Substitutions in a minibinder against a Bartonella phage protein

The starting design was a 79-residue minibinder, modelled against a phage protein from Bartonella.

Target sequence: MALKIHAKWYLQQAENTFTSLQAPRLHWALRNAINTTAKQVKRFAEKKVAEDASIPPKRVKKGVYINDKATAKFLEADIIGSASPLPLKIFKARETKRGVIYKIFDKREVMPHGFIRGGKFPERVNLKMGGHVFTRTSGDKFPIAKQDGTSIAYVMSKTKVSSSIEHHARERLTKNIQSQIARQEYMVNQKASHS

Starting binder sequence: SKEEEKKLDIEANKIVIREAEKEIARLKREIKALEQGGSSGLFFKSLGKMAKVIINERIIKENEKRIRELEEDIARLRS

Backbone model:
Amino acid sequence: MALKIHAKWYLQQAENTFTSLQAPRLHWALRNAINTTAKQVKRFAEKKVAEDASIPPKRVKKGVYINDKATAKFLEADIIGSASPLPLKIFKARETKRGVIYKIFDKREVMPHGFIRGGKFPERVNLKMGGHVFTRTSGDKFPIAKQDGTSIAYVMSKTKVSSSIEHHARERLTKNIQSQIARQEYMVNQKASHS
Amino acid sequence: SKEEEKKLDIEANKIVIREAEKEIARLKREIKALEQGGSSGLFFKSLGKMAKVIINERIIKENEKRIRELEEDIARLRS
Repeated sequence: MALKIHAKWYLQQAENTFTSLQAPRLHWALRNAINTTAKQVKRFAEKKVAEDASIPPKRVKKGVYINDKATAKFLEADIIGSASPLPLKIFKARETKRGVIYKIFDKREVMPHGFIRGGKFPERVNLKMGGHVFTRTSGDKFPIAKQDGTSIAYVMSKTKVSSSIEHHARERLTKNIQSQIARQEYMVNQKASHS
Repeated sequence: SKEEEKKLDIEANKIVIREAEKEIARLKREIKALEQGGSSGLFFKSLGKMAKVIINERIIKENEKRIRELEEDIARLRS
């Protein structure tokens, strides 16, 4: 007798933890919370990556995206950072007497023997090669190699950046779950008051 | 008796807490495994698992609150 009463009460506690919401409304609330959080985390990750690596925000925005959205049956969403290397030119690269200077990871760097134009400094000639940074791969005039800086995926994987994004995701998800549960409760109460 | 029913309710709440704690531990291990898997380019594939952790943490807090209320009720019945 007493064991049956407690088993029933235990099941009711599990079902009613979120103020009487049951499937499917609980799953709808979670789906919405996860998808809202994914959008917020995408925007936050874009900001943190641009700041950490000194990447133009518009370029970062193109490389951070939501792969899959959550559904009521599959309560998960993925955020992806592009692994494609970014060309060095986007890091405010310019030619100087000492080589190509640029800014990456909030530091000014010099690439000795880097070039953007042809000829001898300062009488340089435009190579019409997209403004990219090159170096020679040997002591010879050719071949040349286009220079890249970093990738969005690499920056996102750095411990400081990834931990900051994870913390933000947890904080937003907590608030969004609460908000979405409250919205579903409001909808249930509206239907009950018209019955 | 009323006191005996409240003590049984306390034990039921403790069972719910223990099950939620087990689920949180399982979910955290799964999240850690996903991070260690080295999925290049795929940064977050744990939002759903994280949501379930948050739900179970909330379950624990509500059951702990209920236990405190039941213990206060028992104290009143004994005085």

The binder had two helices joined by a loop and a short strand. Its strand paired with the target's strand through backbone hydrogen bonds from F43 and F44 to target I79. The start of its second helix hydrogen-bonded to E76 in a target loop, and the rest lay along a hydrophobic face that included target F18, L30, I34, L173 and I177. Its first helix rested against target W9 and Y10.

All structures and effects on binding here were computed, from a structure predictor's assessment of the interface, and none was measured. Each trial made one substitution in the best binder so far, called the reference.

1. A51→I, in the binder's second helix, was expected to reduce affinity. The alanine had packed against target I34, and with isoleucine the complex could not be modelled with confidence. A hydrophobic residue suits such a neighbour, but isoleucine may have been too large for the space. The starting design remained the reference.

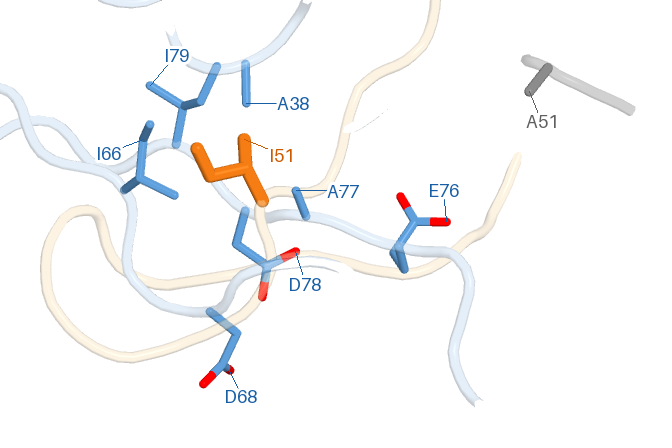
Binder A51→I overlaid on the earlier pose near target A38, E76, A77 and I79, with the old side chain gray, the new one orange and target residues blue. Only one of the repeated predictions is pictured each time, with dashes for its possible hydrogen bonds; the text counts only contacts that most of the models share.

2. D9→Q, in the first helix, left predicted affinity about the same. The aspartate had only grazed target W9, and the glutamine found no lasting partner. The pose shifted: binder L47 gained a backbone hydrogen bond to target A77, for example, while binder G41 lost its bond to target G81. These exchanges may have balanced out, and D9 was kept.

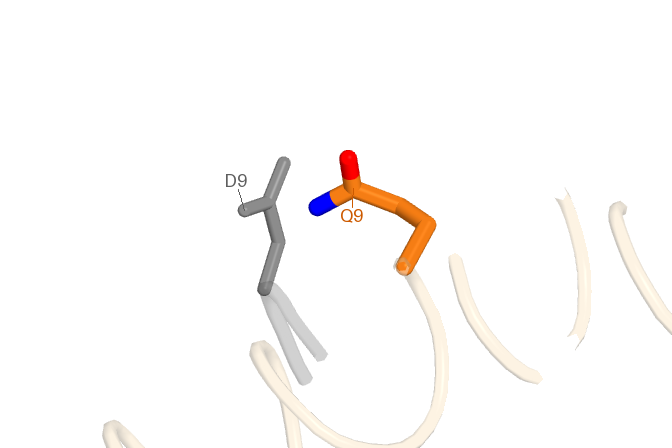
Binder D9→Q, with the old binder overlaid on the new pose and no target residue near enough to draw.

3. I55→L, in the second helix, was not expected to change affinity appreciably. Isoleucine had packed against target F18 and L30, whereas leucine kept only L30. Elsewhere, binder S46 gained a hydrogen bond to target E76 and binder G48 lost one. This greasy patch seemed to accept either isomer, and the reference stayed as it was.

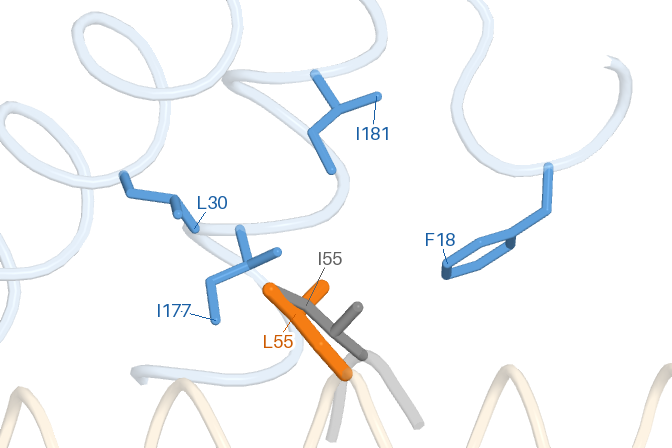
Binder I55→L beside target F18, L30, I177 and I181.

4. With E35→K, in the first helix, affinity was expected to fall. The glutamate had sat close to target E166, so reversing its charge might have turned a repulsion into an attraction. Instead, the variant had no reliable placement on the target. The contacts did not explain this, and the glutamate was retained.

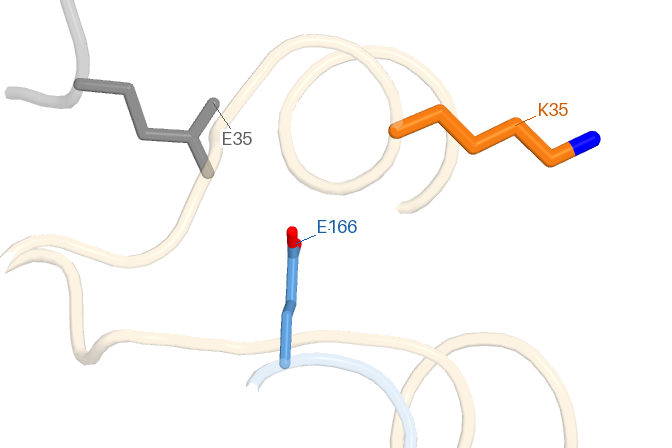
Binder E35→K overlaid on the earlier pose near target E166.

5. F44→R, in the binder's strand, was expected to enhance affinity. Phenylalanine had paired its backbone with target I79 and packed against target I79, E166 and A169. Arginine instead lay against target D78 and I80 and formed a salt bridge with D78. Its long aliphatic stem and charged tip plausibly suited a strand that offers a hydrophobic and an acidic side chain together.

The whole pose moved as well, with binder F43 now pairing with target G81. In the first helix, binder V16 left target Y10, while binder E4 formed a salt bridge with target K141 and binder L8 packed against target F115 and F142. The gain therefore may not have come from the arginine's own contacts alone. This variant became the reference.

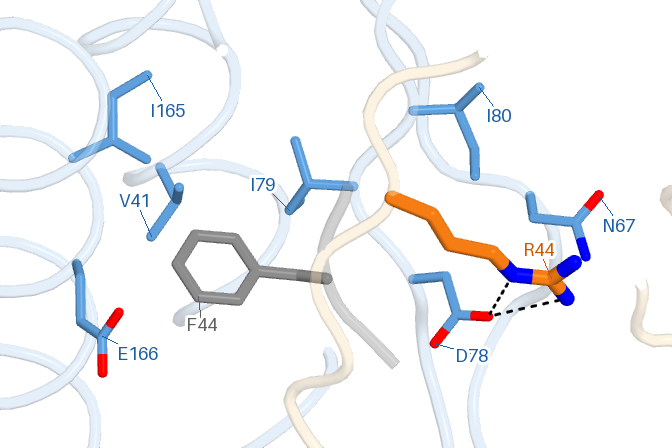
Binder F44→R beside target N67, D78, I79, I80 and E166.

6. E5→D, in the first helix, made little difference to expected affinity. The glutamate had formed a salt bridge with target R117, and the shorter aspartate held no consistent contact. Losing the bridge at no clear cost suggested that it contributed little. The substitution was not carried forward.

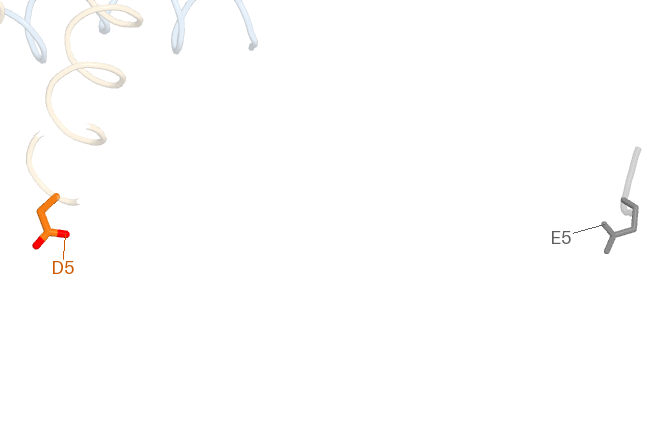
Binder E5→D, with the old binder overlaid on the new pose and no target residue within drawing range.

7. G48→N, near the start of the second helix, was expected to reduce affinity sharply. The glycine backbone had hydrogen-bonded to target E76, and the asparagine variant gave no trustworthy pose. Having no side chain, glycine probably let the end of the helix sit close against the target's loop. It stayed in the reference.

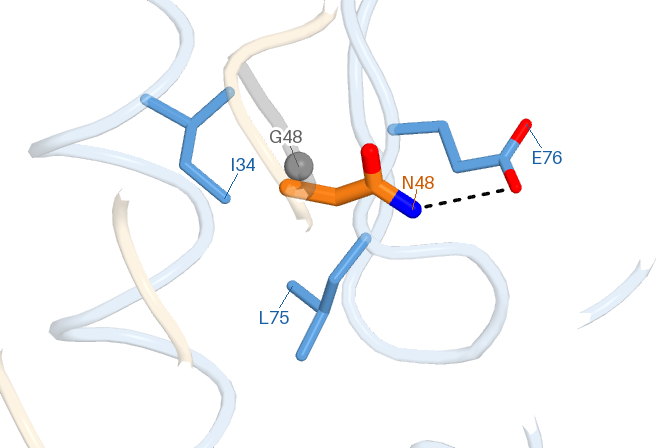
Binder G48→N beside target I34, L75 and E76.

8. For F43→M, in the strand, a large drop in affinity was predicted. Phenylalanine had made a backbone hydrogen bond with target G81 and packed against target G81, A153, M156 and S157. With methionine, the binder's position became uncertain. Although hydrophobic, its thin, flexible chain probably could not fill this site as a flat ring did, and the variant was dropped.

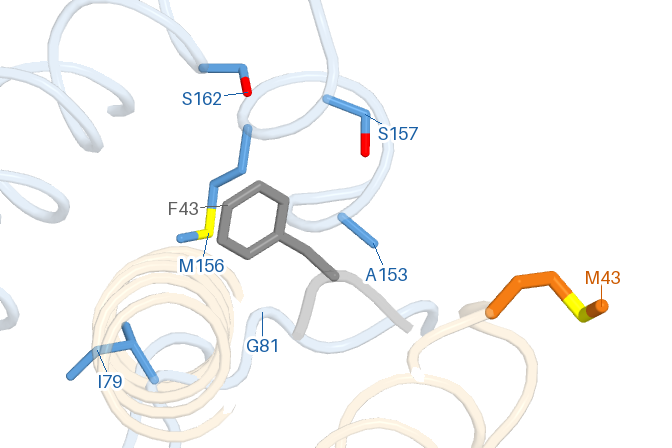
Binder F43→M overlaid on the earlier pose near target I79, G81, A153, M156 and S157.

9. L47→N, at the start of the second helix, was expected to weaken binding greatly. Leucine had packed against target T37, A38 and I79, while its backbone hydrogen-bonded to target E76 and A77. No dependable complex emerged with asparagine. The two residues are similar in size, so the likely problem was burying a polar amide in a largely nonpolar pocket. Leucine was kept.

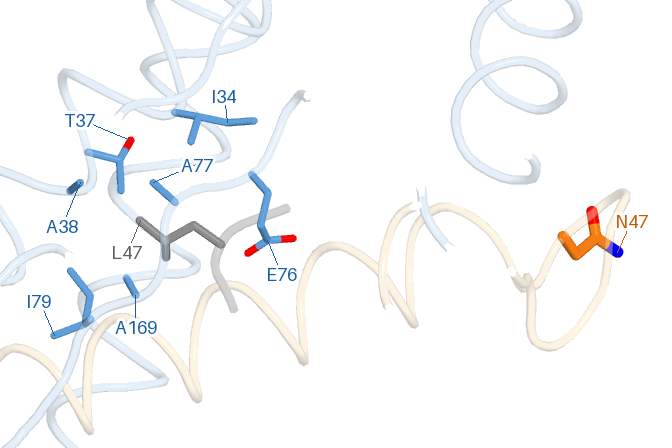
Binder L47→N overlaid on the earlier pose near target T37, A38, E76, A77 and I79.

10. R44→N, in the strand, lowered expected affinity by a wide margin. Arginine had packed against target D78 and I80 and made the salt bridge to D78, and the asparagine variant could not be placed with any certainty. Short and neutral, asparagine presumably offered neither the charge of arginine nor the packing surface that arginine and the original phenylalanine both had. R44 remained.

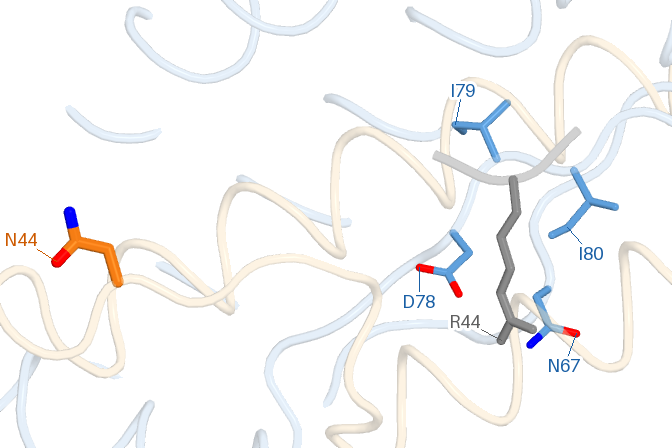
Binder R44→N overlaid on the earlier pose near target N67, D78, I79 and I80.

11. N63→Y, further along the second helix, was expected to cut affinity substantially. The asparagine had only brushed target T17, yet tyrosine left the binding mode unresolved. A bulky ring might have crowded the edge of the interface, but so slight an original contact did not account for the size of the effect. The reference was unchanged.

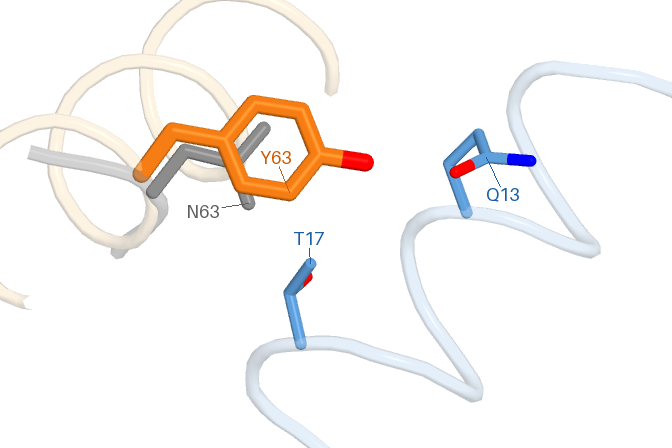
Binder N63→Y beside target Q13 and T17.

12. L47→T, at the start of the second helix, brought a steep fall in predicted affinity. Leucine's fit against target T37, A38 and I79 gave way to a complex too uncertain to interpret. Threonine is shorter, polar and branched close to the backbone, so it probably filled the pocket poorly. Together with the asparagine result, this pointed to a need for a sizeable nonpolar side chain, and L47 stayed.

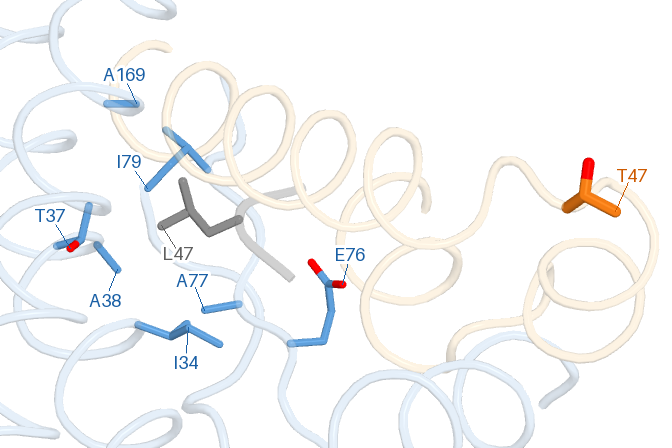
Binder L47→T overlaid on the earlier pose near target I34, T37, A38 and I79.

13. G48→R, in the second helix, was expected to reduce affinity. Glycine had bonded to target E76 through its backbone, and although arginine could in principle pair with that glutamate, no convincing pose was found. The penalty was milder than with the smaller asparagine, so it did not simply follow size. Both results suggested that this position was best left without a side chain, and glycine was retained.

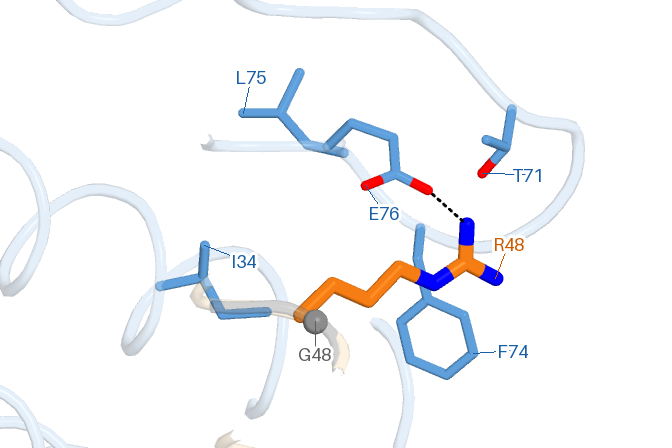
Binder G48→R beside target I34, F74, L75 and E76.

14. F43→W, in the strand, was expected to enhance affinity. Tryptophan kept phenylalanine's backbone bond to target G81 and its packing against target A153, M156 and S157. It no longer packed on G81, but reached target I79 and I165 and hydrogen-bonded to target S162 and the backbone of target M156. Binder K45 also came against target E166, and binder I54 against target R170. The indole probably filled the site more completely while offering an NH to its polar rim. This variant, carrying R44 and W43, became the reference.

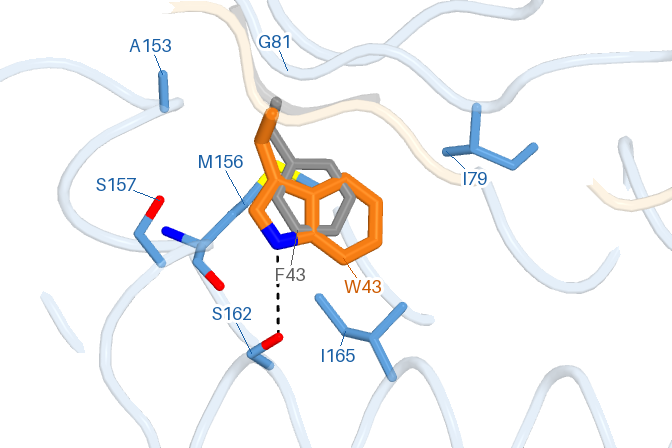
Binder F43→W beside target I79, G81, A153, M156, S157, S162 and I165.

15. L47→N, now made alongside W43, was expected to reduce affinity heavily. In the reference, leucine still packed against target T37, A38 and I79, with backbone bonds to target E76 and A77. Asparagine again yielded no credible pose. The improved fit at binder position 43 apparently could not compensate for a polar residue in this pocket, and leucine was kept.

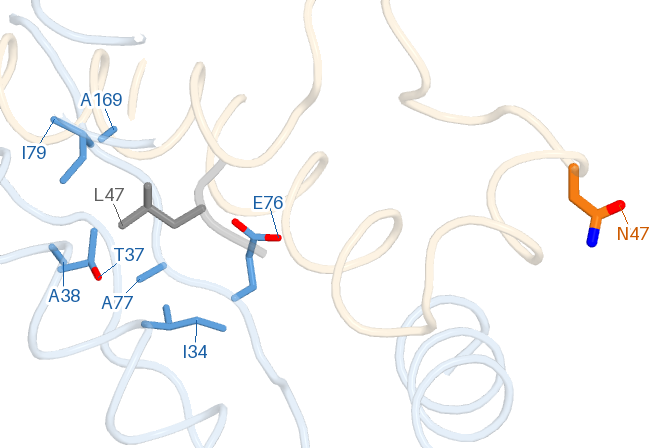
Binder L47→N overlaid on the earlier pose near target T37, A38, A77 and I79.

16. G41→I, in the loop before the strand, was predicted to cost a great deal of affinity. Glycine had made only glancing contact with target A83 and A153, and the isoleucine variant was not confidently docked. Such light contacts explained little. The loop may have needed glycine's backbone freedom to lead the strand into place, which a β-branched residue would restrict. G41 stayed.

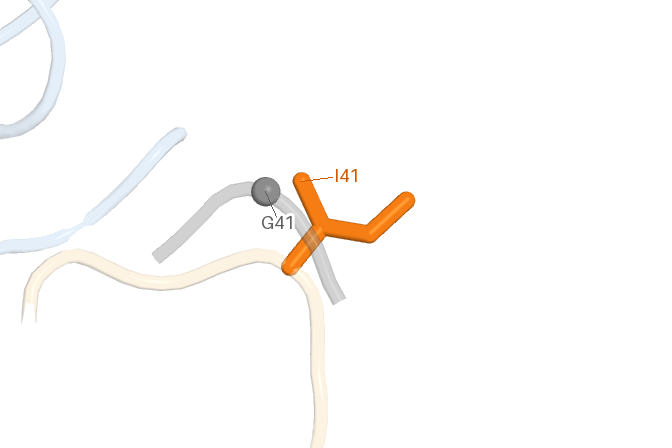
Binder G41→I, with no target residue close enough to show.

17. A51→V, in the second helix, was expected to leave affinity roughly unchanged. Alanine had packed against target I34. Valine kept that contact and added target L30, L173 and I177, and binder L47 also reached target I34, yet the extra packing brought no clear benefit. The site seemed to have room for valine but perhaps not isoleucine, though that had been tried on the starting design. Alanine was retained.

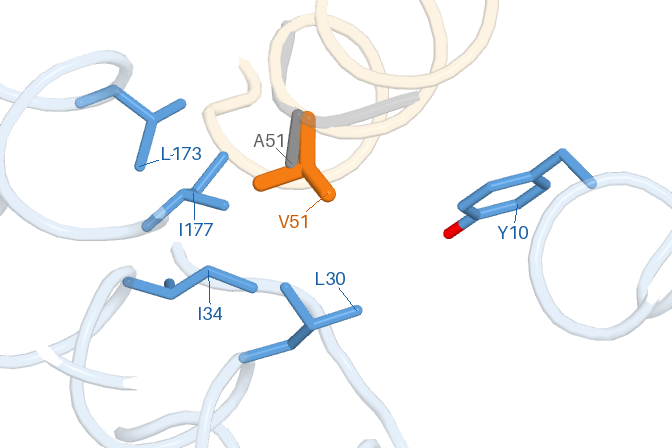
Binder A51→V beside target Y10, L30, I34, L173 and I177.

18. I15→L, in the first helix, was expected to enhance affinity greatly. Isoleucine had packed against target F134 and I144, whereas leucine had no persistent target contact. The helix also lost binder E4's salt bridge to target K141, binder E5's to target R117, and binder K7's packing on target F142. In exchange, binder V16, E19 and A20 settled against target W9. The benefit thus seemed indirect: leucine may have favored an arrangement of the helix that faced W9. This variant became the reference.

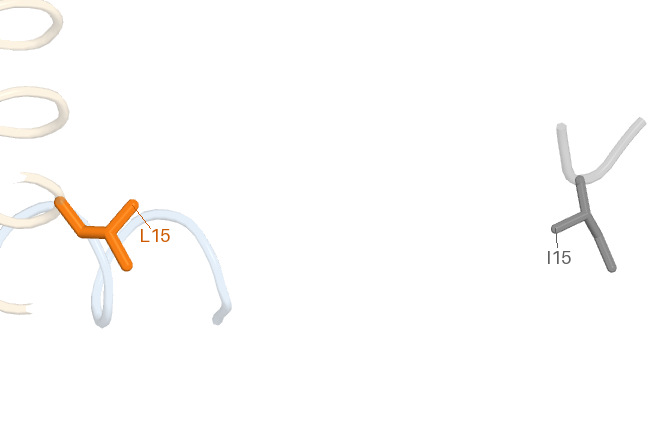
Binder I15→L, with the old binder overlaid on the new pose and no target residue close enough to draw.

The best design overall carried F44→R, F43→W and I15→L. Its interface was modelled with confidence, and its expected affinity was far higher than that of the starting design.

Final binder sequence: SKEEEKKLDIEANKLVIREAEKEIARLKREIKALEQGGSSGLWRKSLGKMAKVIINERIIKENEKRIRELEEDIARLRS

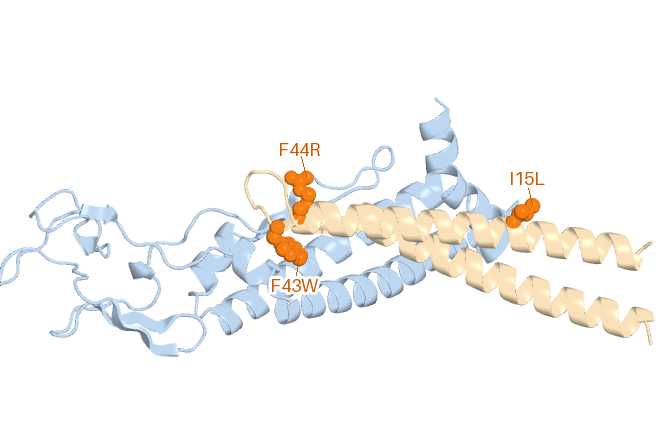
The whole final complex, with the target pale blue, the binder pale orange and the side chains that differ from the start as orange spheres.

For this target, the predictions favored a short binder strand paired with target I79 and G81. Binder position 43 did best with a large aromatic, tryptophan, against target A153, M156 and I165. Position 44 did best with a long, positive side chain, arginine, that could lie along target I80 and reach target D78. In the final model, binder K45 added a salt bridge to target E166.

In the second helix, the predictions favored leucine at 47 for the pocket formed by target T37, A38 and I79, and glycine at 48 against target E76. Position 51 suited a small nonpolar residue, alanine or valine, and position 55 accepted isoleucine or leucine. Binder M50 and I54, which were not varied, covered the surface around target L173. In the first helix, leucine at 15 and packing on target W9 were preferred to the contacts around target R117 and F142.

The computed results argued against methionine at binder position 43, asparagine at 44, polar residues at 47, isoleucine at 51, and replacing the glycines at 41 and 48. They also disfavored lysine at 35 and tyrosine at 63, a reminder that a nearby like charge or a lightly touching residue was not necessarily an opening for improvement.